# Minibinder design against RNA polymerase subunit Rpo6

The starting design is an 82-residue helical minibinder that rests its first and fourth helices on a mostly helical surface of DNA-directed RNA polymerase subunit Rpo6, from the TACK group of archaea. All structures and binding outcomes here are computational predictions, and none has been measured.

Target sequence: MLSTYDSPSSSSDVRSSTSKILIGPPRLTSYEKARIVGARALQIALGAPILINVESEKFSSIDIAIMELESGVLPLTIRRVKPDGSWQDIPLSWLIGGIKRFKY

Starting design: DRIDEIAAEIIELLAKRTGFPSPEVRRLIKELGKLVKRGLDEKQIEKLEKKVEKMPEDDRELMKAYLDIAKMALELKKKAKQ

A model of the two together, with the target as the first chain:
């Protein structure tokens, strides 16, 4: 008998992605923001291609990383783990939808 | 090392943007930046991790983010030596 447990990862429906977040708040924490921005800025500073259309000479790698995060172009999945070892992989796009300045 | 210089600069700039929840975190991030610039090794990372685990939860979580940046720089240096 296989004792492995299928991940309880949310089964997405077409309507609501943020209601599927089972671990943590429906937004990036300050820890997650700092980790994502710092890691991405390091990659950019070492020559990784920039995923947005900016004049990179005008901005620091930290600024570019912040702009990339806010634009929703980073193809990242966030893993959150509870103390009991259960976990959820959450697409980054689910956690940044509310920071978008939408007027169009 | 170029990797060390870049990582230390990123830690410093990120700290300016996020601020510090406590004086202890401020001190540790500044110490981490100096160590990274000189070439942080695995033993120093382990020592810092043990110290960070004893901190209050909010401080601990933020310090883990900065330690992850330092660990990433170390891994890139190891790959560059291969």
């Amino acid at each position: 008998m296989l004792s492995t447990y299928d991940s309880p990862s949310s089964s997405s429906d077409v309507r609501s992605s943020t209601s599927k977040i089972l671990i943590g708040p429906p937004r990036l924490t300050s820890y997650e923001k700092a980790r994502i921005v710092g890691a991405r800025a390091l990659q950019i500073a070492l020559g990784a291609p920039i995923l947005i259309n900016v004049e990179s000479e005008k901005f620091s790698s930290i600024d570019i990383a912040i702009m990339e995060l806010e634009s929703g172009v980073l193809p990242l999945t966030i893993r959150r783990v509870k103390p009991d070892g259960s976990w959820q992989d959450i697409p980054l796009s689910w956690l940044i939808g509310g920071i978008k300045r939408f007027k169009y | 090392d170029r990797i060390d210089e870049i990582a230390a600069e990123i830690i410093e700039l990120l700290a300016k943007r996020t601020g510090f929840p406590s004086p202890e975190v401020r001190r540790l991030i500044k110490e981490l930046g100096k160590l990274v610039k000189r070439g942080l090794d695995e033993k120093q990372i382990e020592k810092l991790e043990k110290k960070v685990e004893k901190m209050p939860e909010d401080d601990r979580e933020l310090m883990k983010a900065y330690l992850d940046i330092a660990k990433m720089a170390l891994e890139l240096k190891k790959k560059a030596k291969q």

On binder helix 1, Ile6 lies against target Leu46, and Ile10 against target Ala41 and Leu42. Binder Leu13 and Leu14 share target Ile62, with Leu14 also reaching target Ala34 and Val37. Binder Arg17 forms a salt bridge with target Asp63.

On helix 4, binder Glu61 and Ala65 touch target Tyr31, while binder Ala65 and Asp68 meet target Arg35, the aspartate through a salt bridge. Binder Ile69, Met72 and Leu76 cover target Gly38, Ala39 and Leu42. Each trial is compared with the parent sequence, meaning the best design up to that point.

## Trial 1: I10V

I10V, in helix 1, is predicted to improve binding. Binder Ile10 touches target Ala41 and Leu42, whereas the valine sits against Gly38 and Ala41. Being one carbon smaller, it may let the helix settle closer to these small target residues. Binder Thr18 also picks up target Tyr104, and binder Asp68 adds packing against target Arg35. Val10 is carried forward.

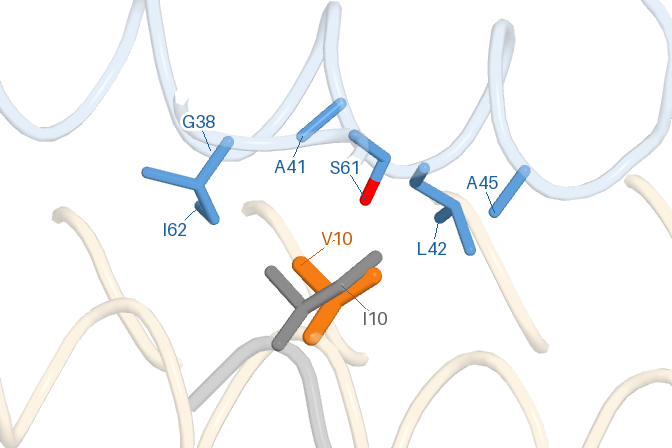
I10V near target Gly38, Ala41 and Leu42, with the old side chain in gray, the new one in orange and target residues in blue. The close-ups each come from a single predicted structure, whose polar contacts are dashed; the discussion ignores those that don't recur across predictions.

## Trial 2: L14V and R17N

With L14V and R17N in helix 1, the design is predicted to bind much more weakly. In the parent sequence, both residues lean on target Ile62, and binder Arg17 pairs with target Asp63. The variant has no reliable bound structure. Shortening both side chains and removing the charge could explain this, though their effects cannot be separated. Neither swap is kept.

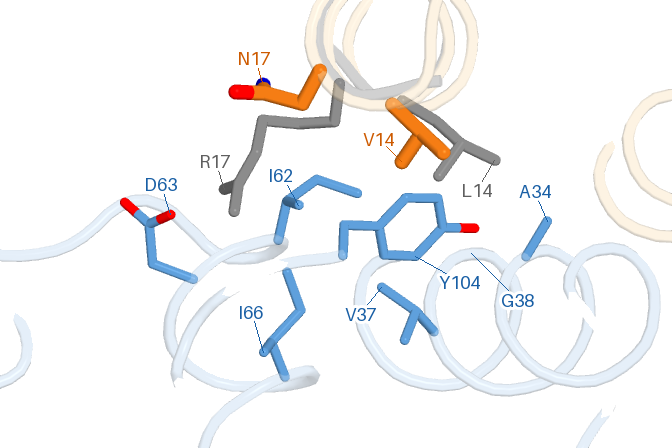
L14V and R17N laid onto the earlier design's pose, near target Val37, Ile62 and Asp63.

## Trial 3: I6W and E61V

Together, I6W and E61V are predicted to impair binding severely. Binder Ile6 normally fits against target Ala45 and Leu46, and binder Glu61 against target Tyr31. The variant cannot be placed on the target with confidence. Tryptophan may be too bulky for its spot, or valine too short to reach the tyrosine. The parent sequence stands.

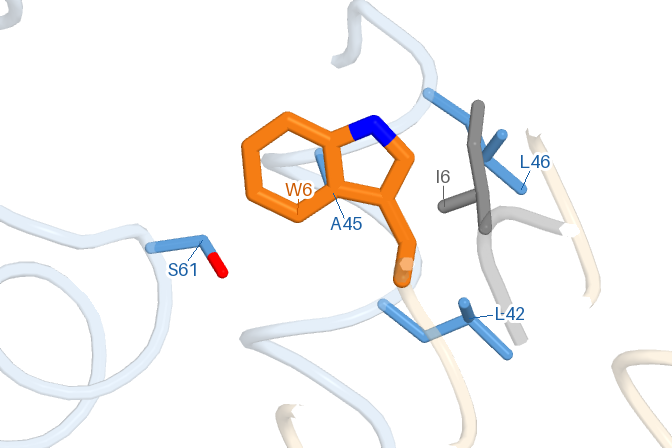
I6W beside target Leu42, Ala45 and Leu46.

## Trial 4: L13E and A65I

L13E and A65I give a design that is predicted to bind more weakly. Binder Glu13 still touches target Ile62, and binder Ile65 keeps the alanine's neighbors, target Tyr31, Ala34 and Arg35. Binder Thr18 loses target Tyr104. The contacts explain little, although a branched isoleucine could crowd a space that suits alanine. The pair is dropped.

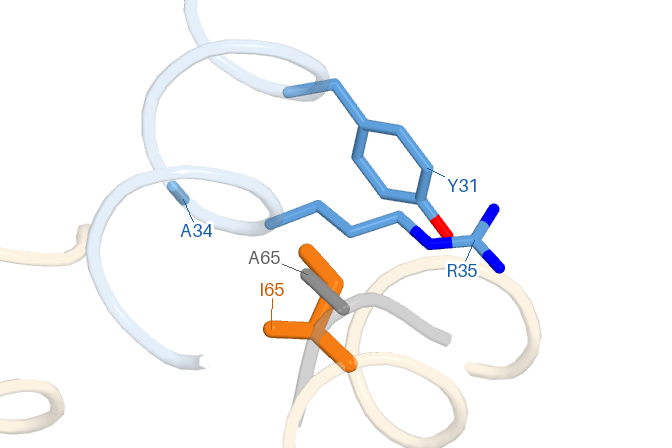
A65I among target Tyr31, Ala34 and Arg35.

## Trial 5: L14E and E61K

Combining L14E with E61K is predicted to weaken binding sharply, and no dependable binding arrangement emerges. The first swap puts a charge where binder Leu14 meets hydrophobic target Ile62. The second reverses the binder's charge beside target Tyr31. Burying a carboxylate is usually costly, but either swap could be responsible, and both are discarded.

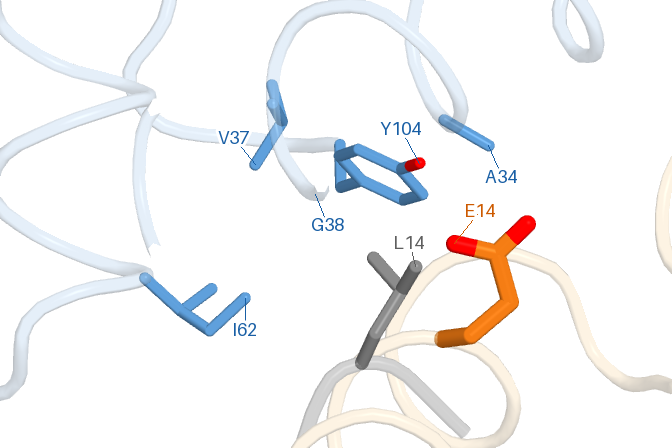
L14E laid onto the earlier design's pose, near target Ala34, Val37 and Ile62.

## Trial 6: V10I and D68E

V10I with D68E is predicted to impair binding. Restoring binder Ile10 trades target Gly38 for Leu42. Along helix 1, Ile3 gains target Leu46, while Ile6 loses target Ala45 and Leu13 loses target Ile62. On helix 4, Glu68 touches target Arg35 without the aspartate's salt bridge, so matching charge does not guarantee matching geometry. The result agrees with trial 1, though D68E may contribute. Binder Val10 and Asp68 stay.

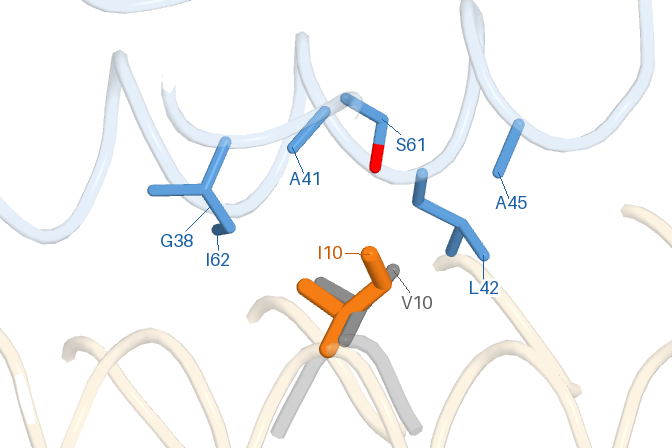
V10I near target Gly38, Ala41 and Leu42.

## Trial 7: R17M and E61P

The variant carrying R17M and E61P is predicted to bind far more weakly, and its position on the target is uncertain. Methionine at binder position 17 could still cover target Ile62, but cannot form a salt bridge with Asp63. Proline may also distort binder helix 4 where it meets target Tyr31. Neither is adopted.

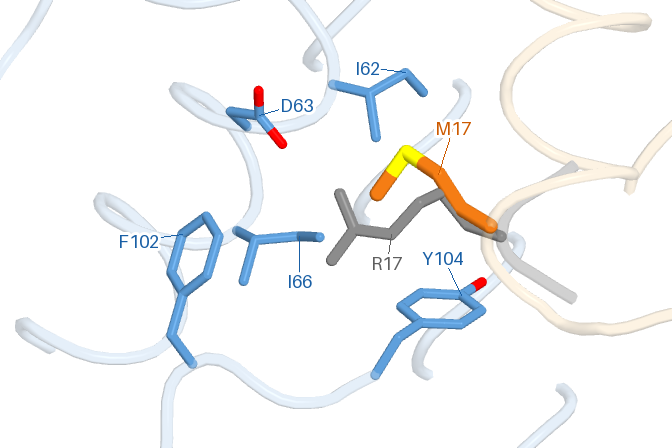
R17M laid onto the earlier design's pose, near target Ile62, Asp63 and Ile66.

## Trial 8: L14A and R17K

L14A plus R17K is predicted to impair binding greatly, leaving no trustworthy model of the complex. Alanine removes most of the side chain that binder Leu14 presents to target Ile62. Lysine keeps a positive charge for target Asp63, but lacks arginine's forked hydrogen-bonding group. Because the swaps come together, lysine's own effect is unknown. The parent sequence is unchanged.

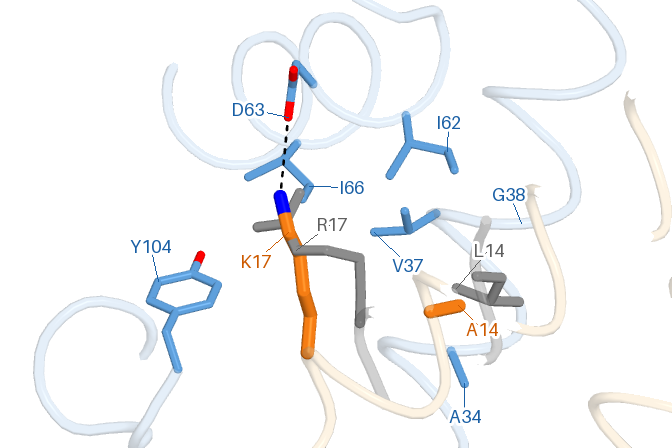
L14A and R17K near target Val37, Ile62 and Asp63.

## Trial 9: A65I

On its own, A65I is predicted to make binding much weaker. Binder Ala65 nestles among target Tyr31, Ala34 and Arg35, and the isoleucine variant finds no convincing placement. This suggests limited room here. Why the same swap does less harm alongside L13E in trial 4 is unclear. Ala65 is retained.

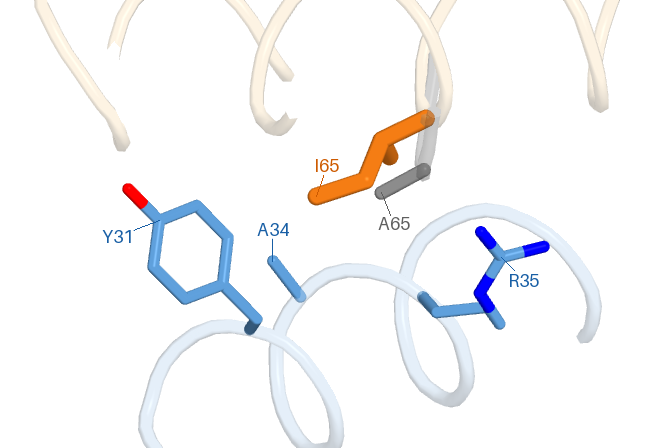
A65I next to target Tyr31, Ala34 and Arg35.

## Trial 10: R17Q

R17Q alone is predicted to impair binding heavily, with no well-defined complex remaining. Binder Arg17 lies along target Ile62 and offers its charged tip to Asp63. Glutamine can donate hydrogen bonds, but is shorter and neutral. Losing arginine's reach and charge is a likely cause, and may also account for much of trials 2 and 7. Arg17 stays.

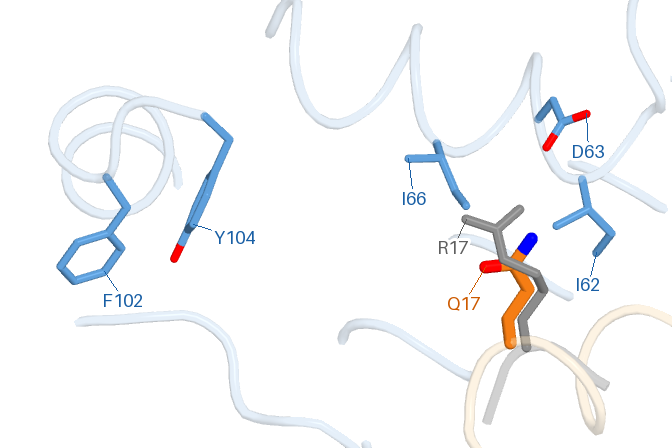
R17Q near target Ile62, Asp63 and Ile66.

## Trial 11: V10I and R17Q

When V10I accompanies R17Q, the design is predicted to bind far more weakly. It gives up binder Val10, seated on target Gly38 and Ala41, and the salt bridge to target Asp63. No reliable placement results. R17Q does this by itself, so the trial says little about position 10. Both swaps are set aside.

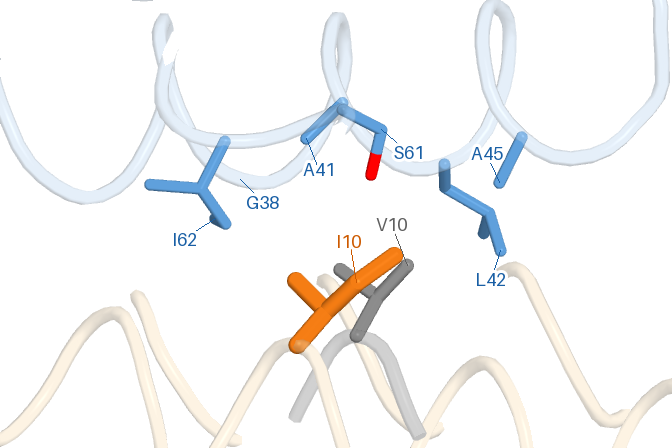
V10I beside target Gly38, Ala41 and Leu42.

## Trial 12: E46R and E61M

With E46R and E61M, the design is predicted to bind more tightly. Binder position 46, in helix 3, has no consistent target contact before or after. Binder Met61 meets target Tyr31 as the glutamate did, and its flexible, nonpolar chain may suit the ring better. That tyrosine also gains a hydrogen bond from binder Asp58 and contact with binder Leu62, while losing binder Ala65. The changes cluster around position 61, but an indirect effect of E46R remains possible. Both join the parent sequence.

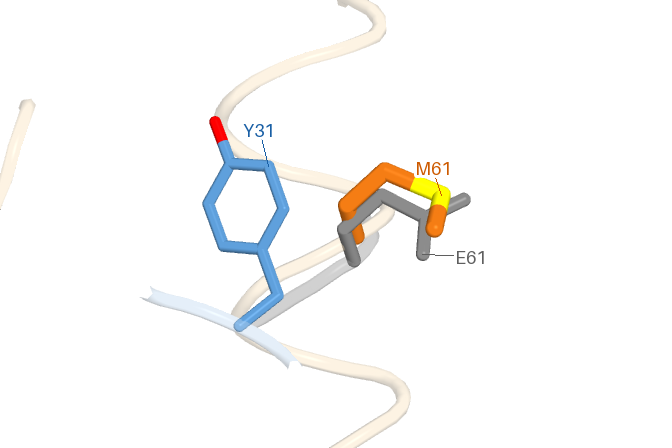
E61M beside target Tyr31.

## Trial 13: R17L and M61F

R17L and M61F are predicted to cause a steep loss of binding, and the complex is no longer modelled with confidence. Leucine cannot replace the salt bridge from binder Arg17 to target Asp63. A rigid phenylalanine may also fit target Tyr31 differently from binder Met61, but the missing arginine could explain the result by itself. Neither is carried forward.

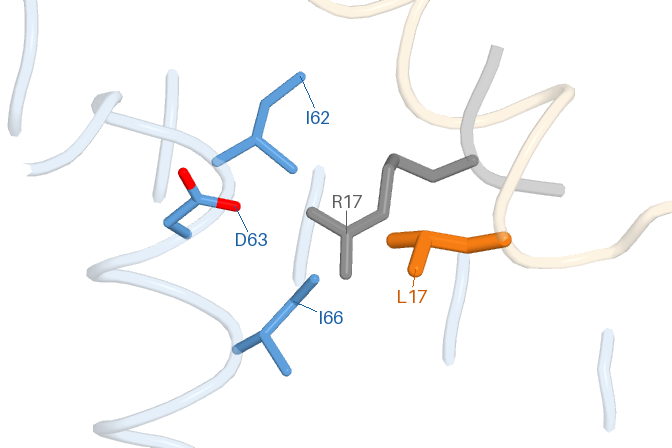
R17L near target Ile62, Asp63 and Ile66.

## Trial 14: D58H and M61N

The helix 4 swaps D58H and M61N are predicted to impair binding substantially. Binder Asp58 hydrogen-bonds to target Tyr31, whereas His58 makes no lasting contact. Binder Asn61 still touches the tyrosine, but offers less nonpolar surface than methionine. Farther along, binder Met72 loses target Gln43. A poorer hold on Tyr31 is the likely reason, with either swap potentially to blame. The parent sequence keeps Asp58 and Met61.

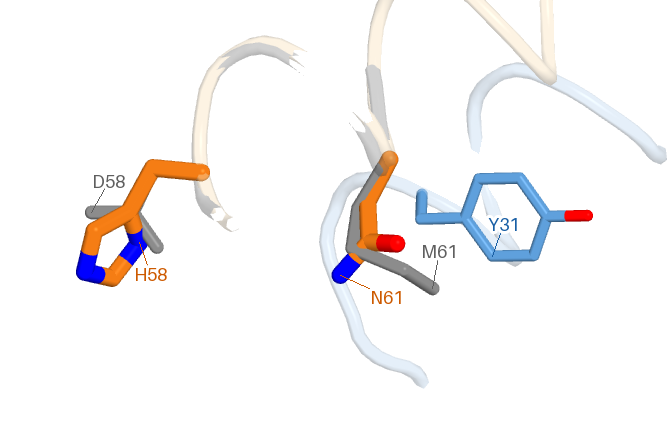
D58H and M61N around target Tyr31.

## Trial 15: L62E and D68T

L62E and D68T, both in helix 4, are predicted to improve binding. Binder Glu62 preserves the leucine's contact with target Tyr31. Binder Thr68 replaces the salt bridge to target Arg35 with a hydrogen bond and packing, which its hydroxyl and methyl groups are suited to provide.

Binder Ala65 gains target Ala34. Meanwhile, binder Val10 loses target Gly38, Leu14 loses target Ala34, and Leu76 loses target Leu42. These mixed changes do not single out either swap, but they suggest that the Arg35 salt bridge is replaceable. Both swaps are kept.

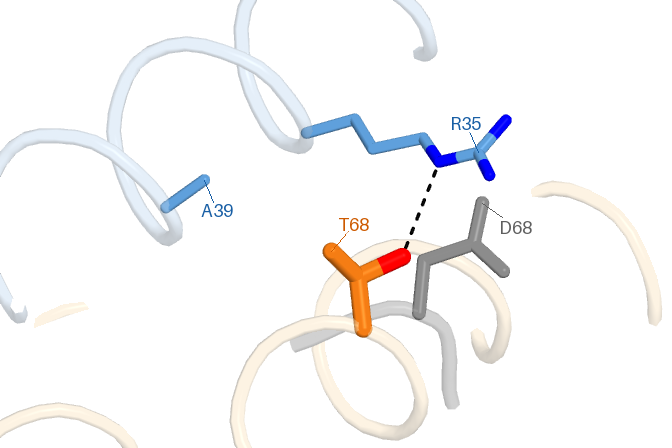
D68T near target Arg35 and Ala39.

## Trial 16: L13E and P21E

The design with L13E and P21E is predicted to bind more tightly. Binder Leu13 rests on target Ile62, whereas Glu13 only grazes target Ser60 and Ile62. Binder position 21 lies in a loop and has no regular target contact as either residue. The contacts do not explain the gain. L13E also appears in the variant predicted to be weaker in trial 4, but there it accompanies A65I, which is harmful alone. Both swaps are carried forward.

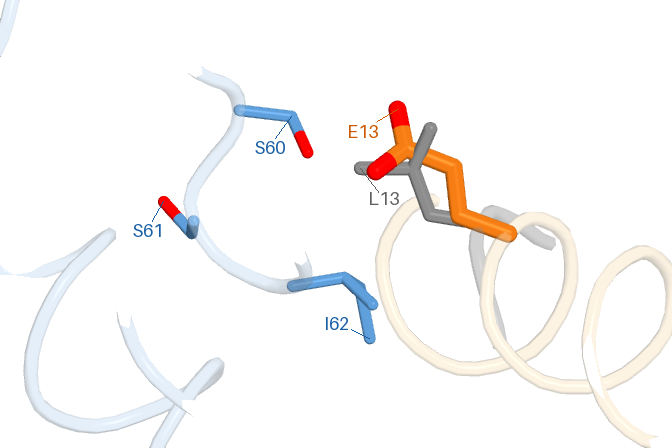
L13E near target Ser60, Ser61 and Ile62.

## The final design

The best design overall comes from trial 16 and carries I10V, L13E, P21E, E46R, E61M, L62E and D68T. It is predicted to bind much more tightly than the starting design, with a confidently modelled interface.

Final sequence: DRIDEIAAEVIEELAKRTGFESPEVRRLIKELGKLVKRGLDEKQIRKLEKKVEKMPEDDRMEMKAYLTIAKMALELKKKAKQ

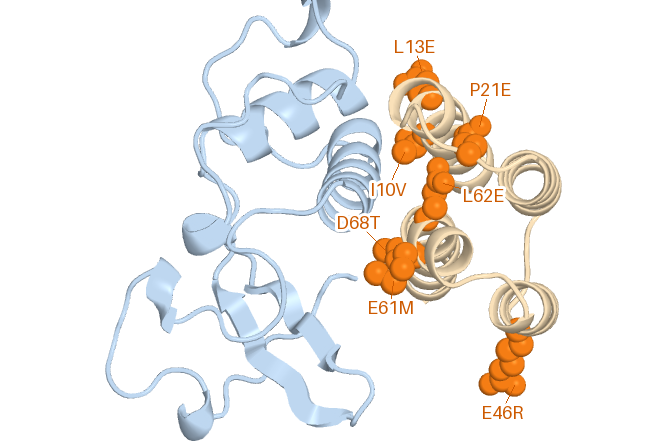
The final complex, with the target in pale blue, the binder in pale orange and side chains that differ from the start as orange spheres.

## What this target wants from a binder

On binder helix 1, the predictions favor Arg17, lying along target Ile62 and pairing with Asp63. Compact hydrophobic residues fill out this side: binder Ile6 on target Ala45 and Leu46, Val10 on target Ala41 and Leu42, and Leu14 on target Ile62. Valine is preferred to isoleucine at position 10, while position 13 can accept glutamate.

On helix 4, the favored design surrounds target Tyr31 with hydrogen-bonding Asp58, flexible Met61 and Glu62. It meets target Arg35 with small Ala65 and hydrogen-bonding Thr68. Binder Ile69 and Met72, never varied, supply nonpolar cover for target Gly38, Ala39, Leu42 and Gln43.

The predictions argue most directly against replacing binder Arg17 or enlarging Ala65 to isoleucine. They also discourage tryptophan at binder position 6, shorter or charged residues at 14, and disturbing the Asp58 and Met61 pairing with target Tyr31, although that evidence comes only from paired swaps.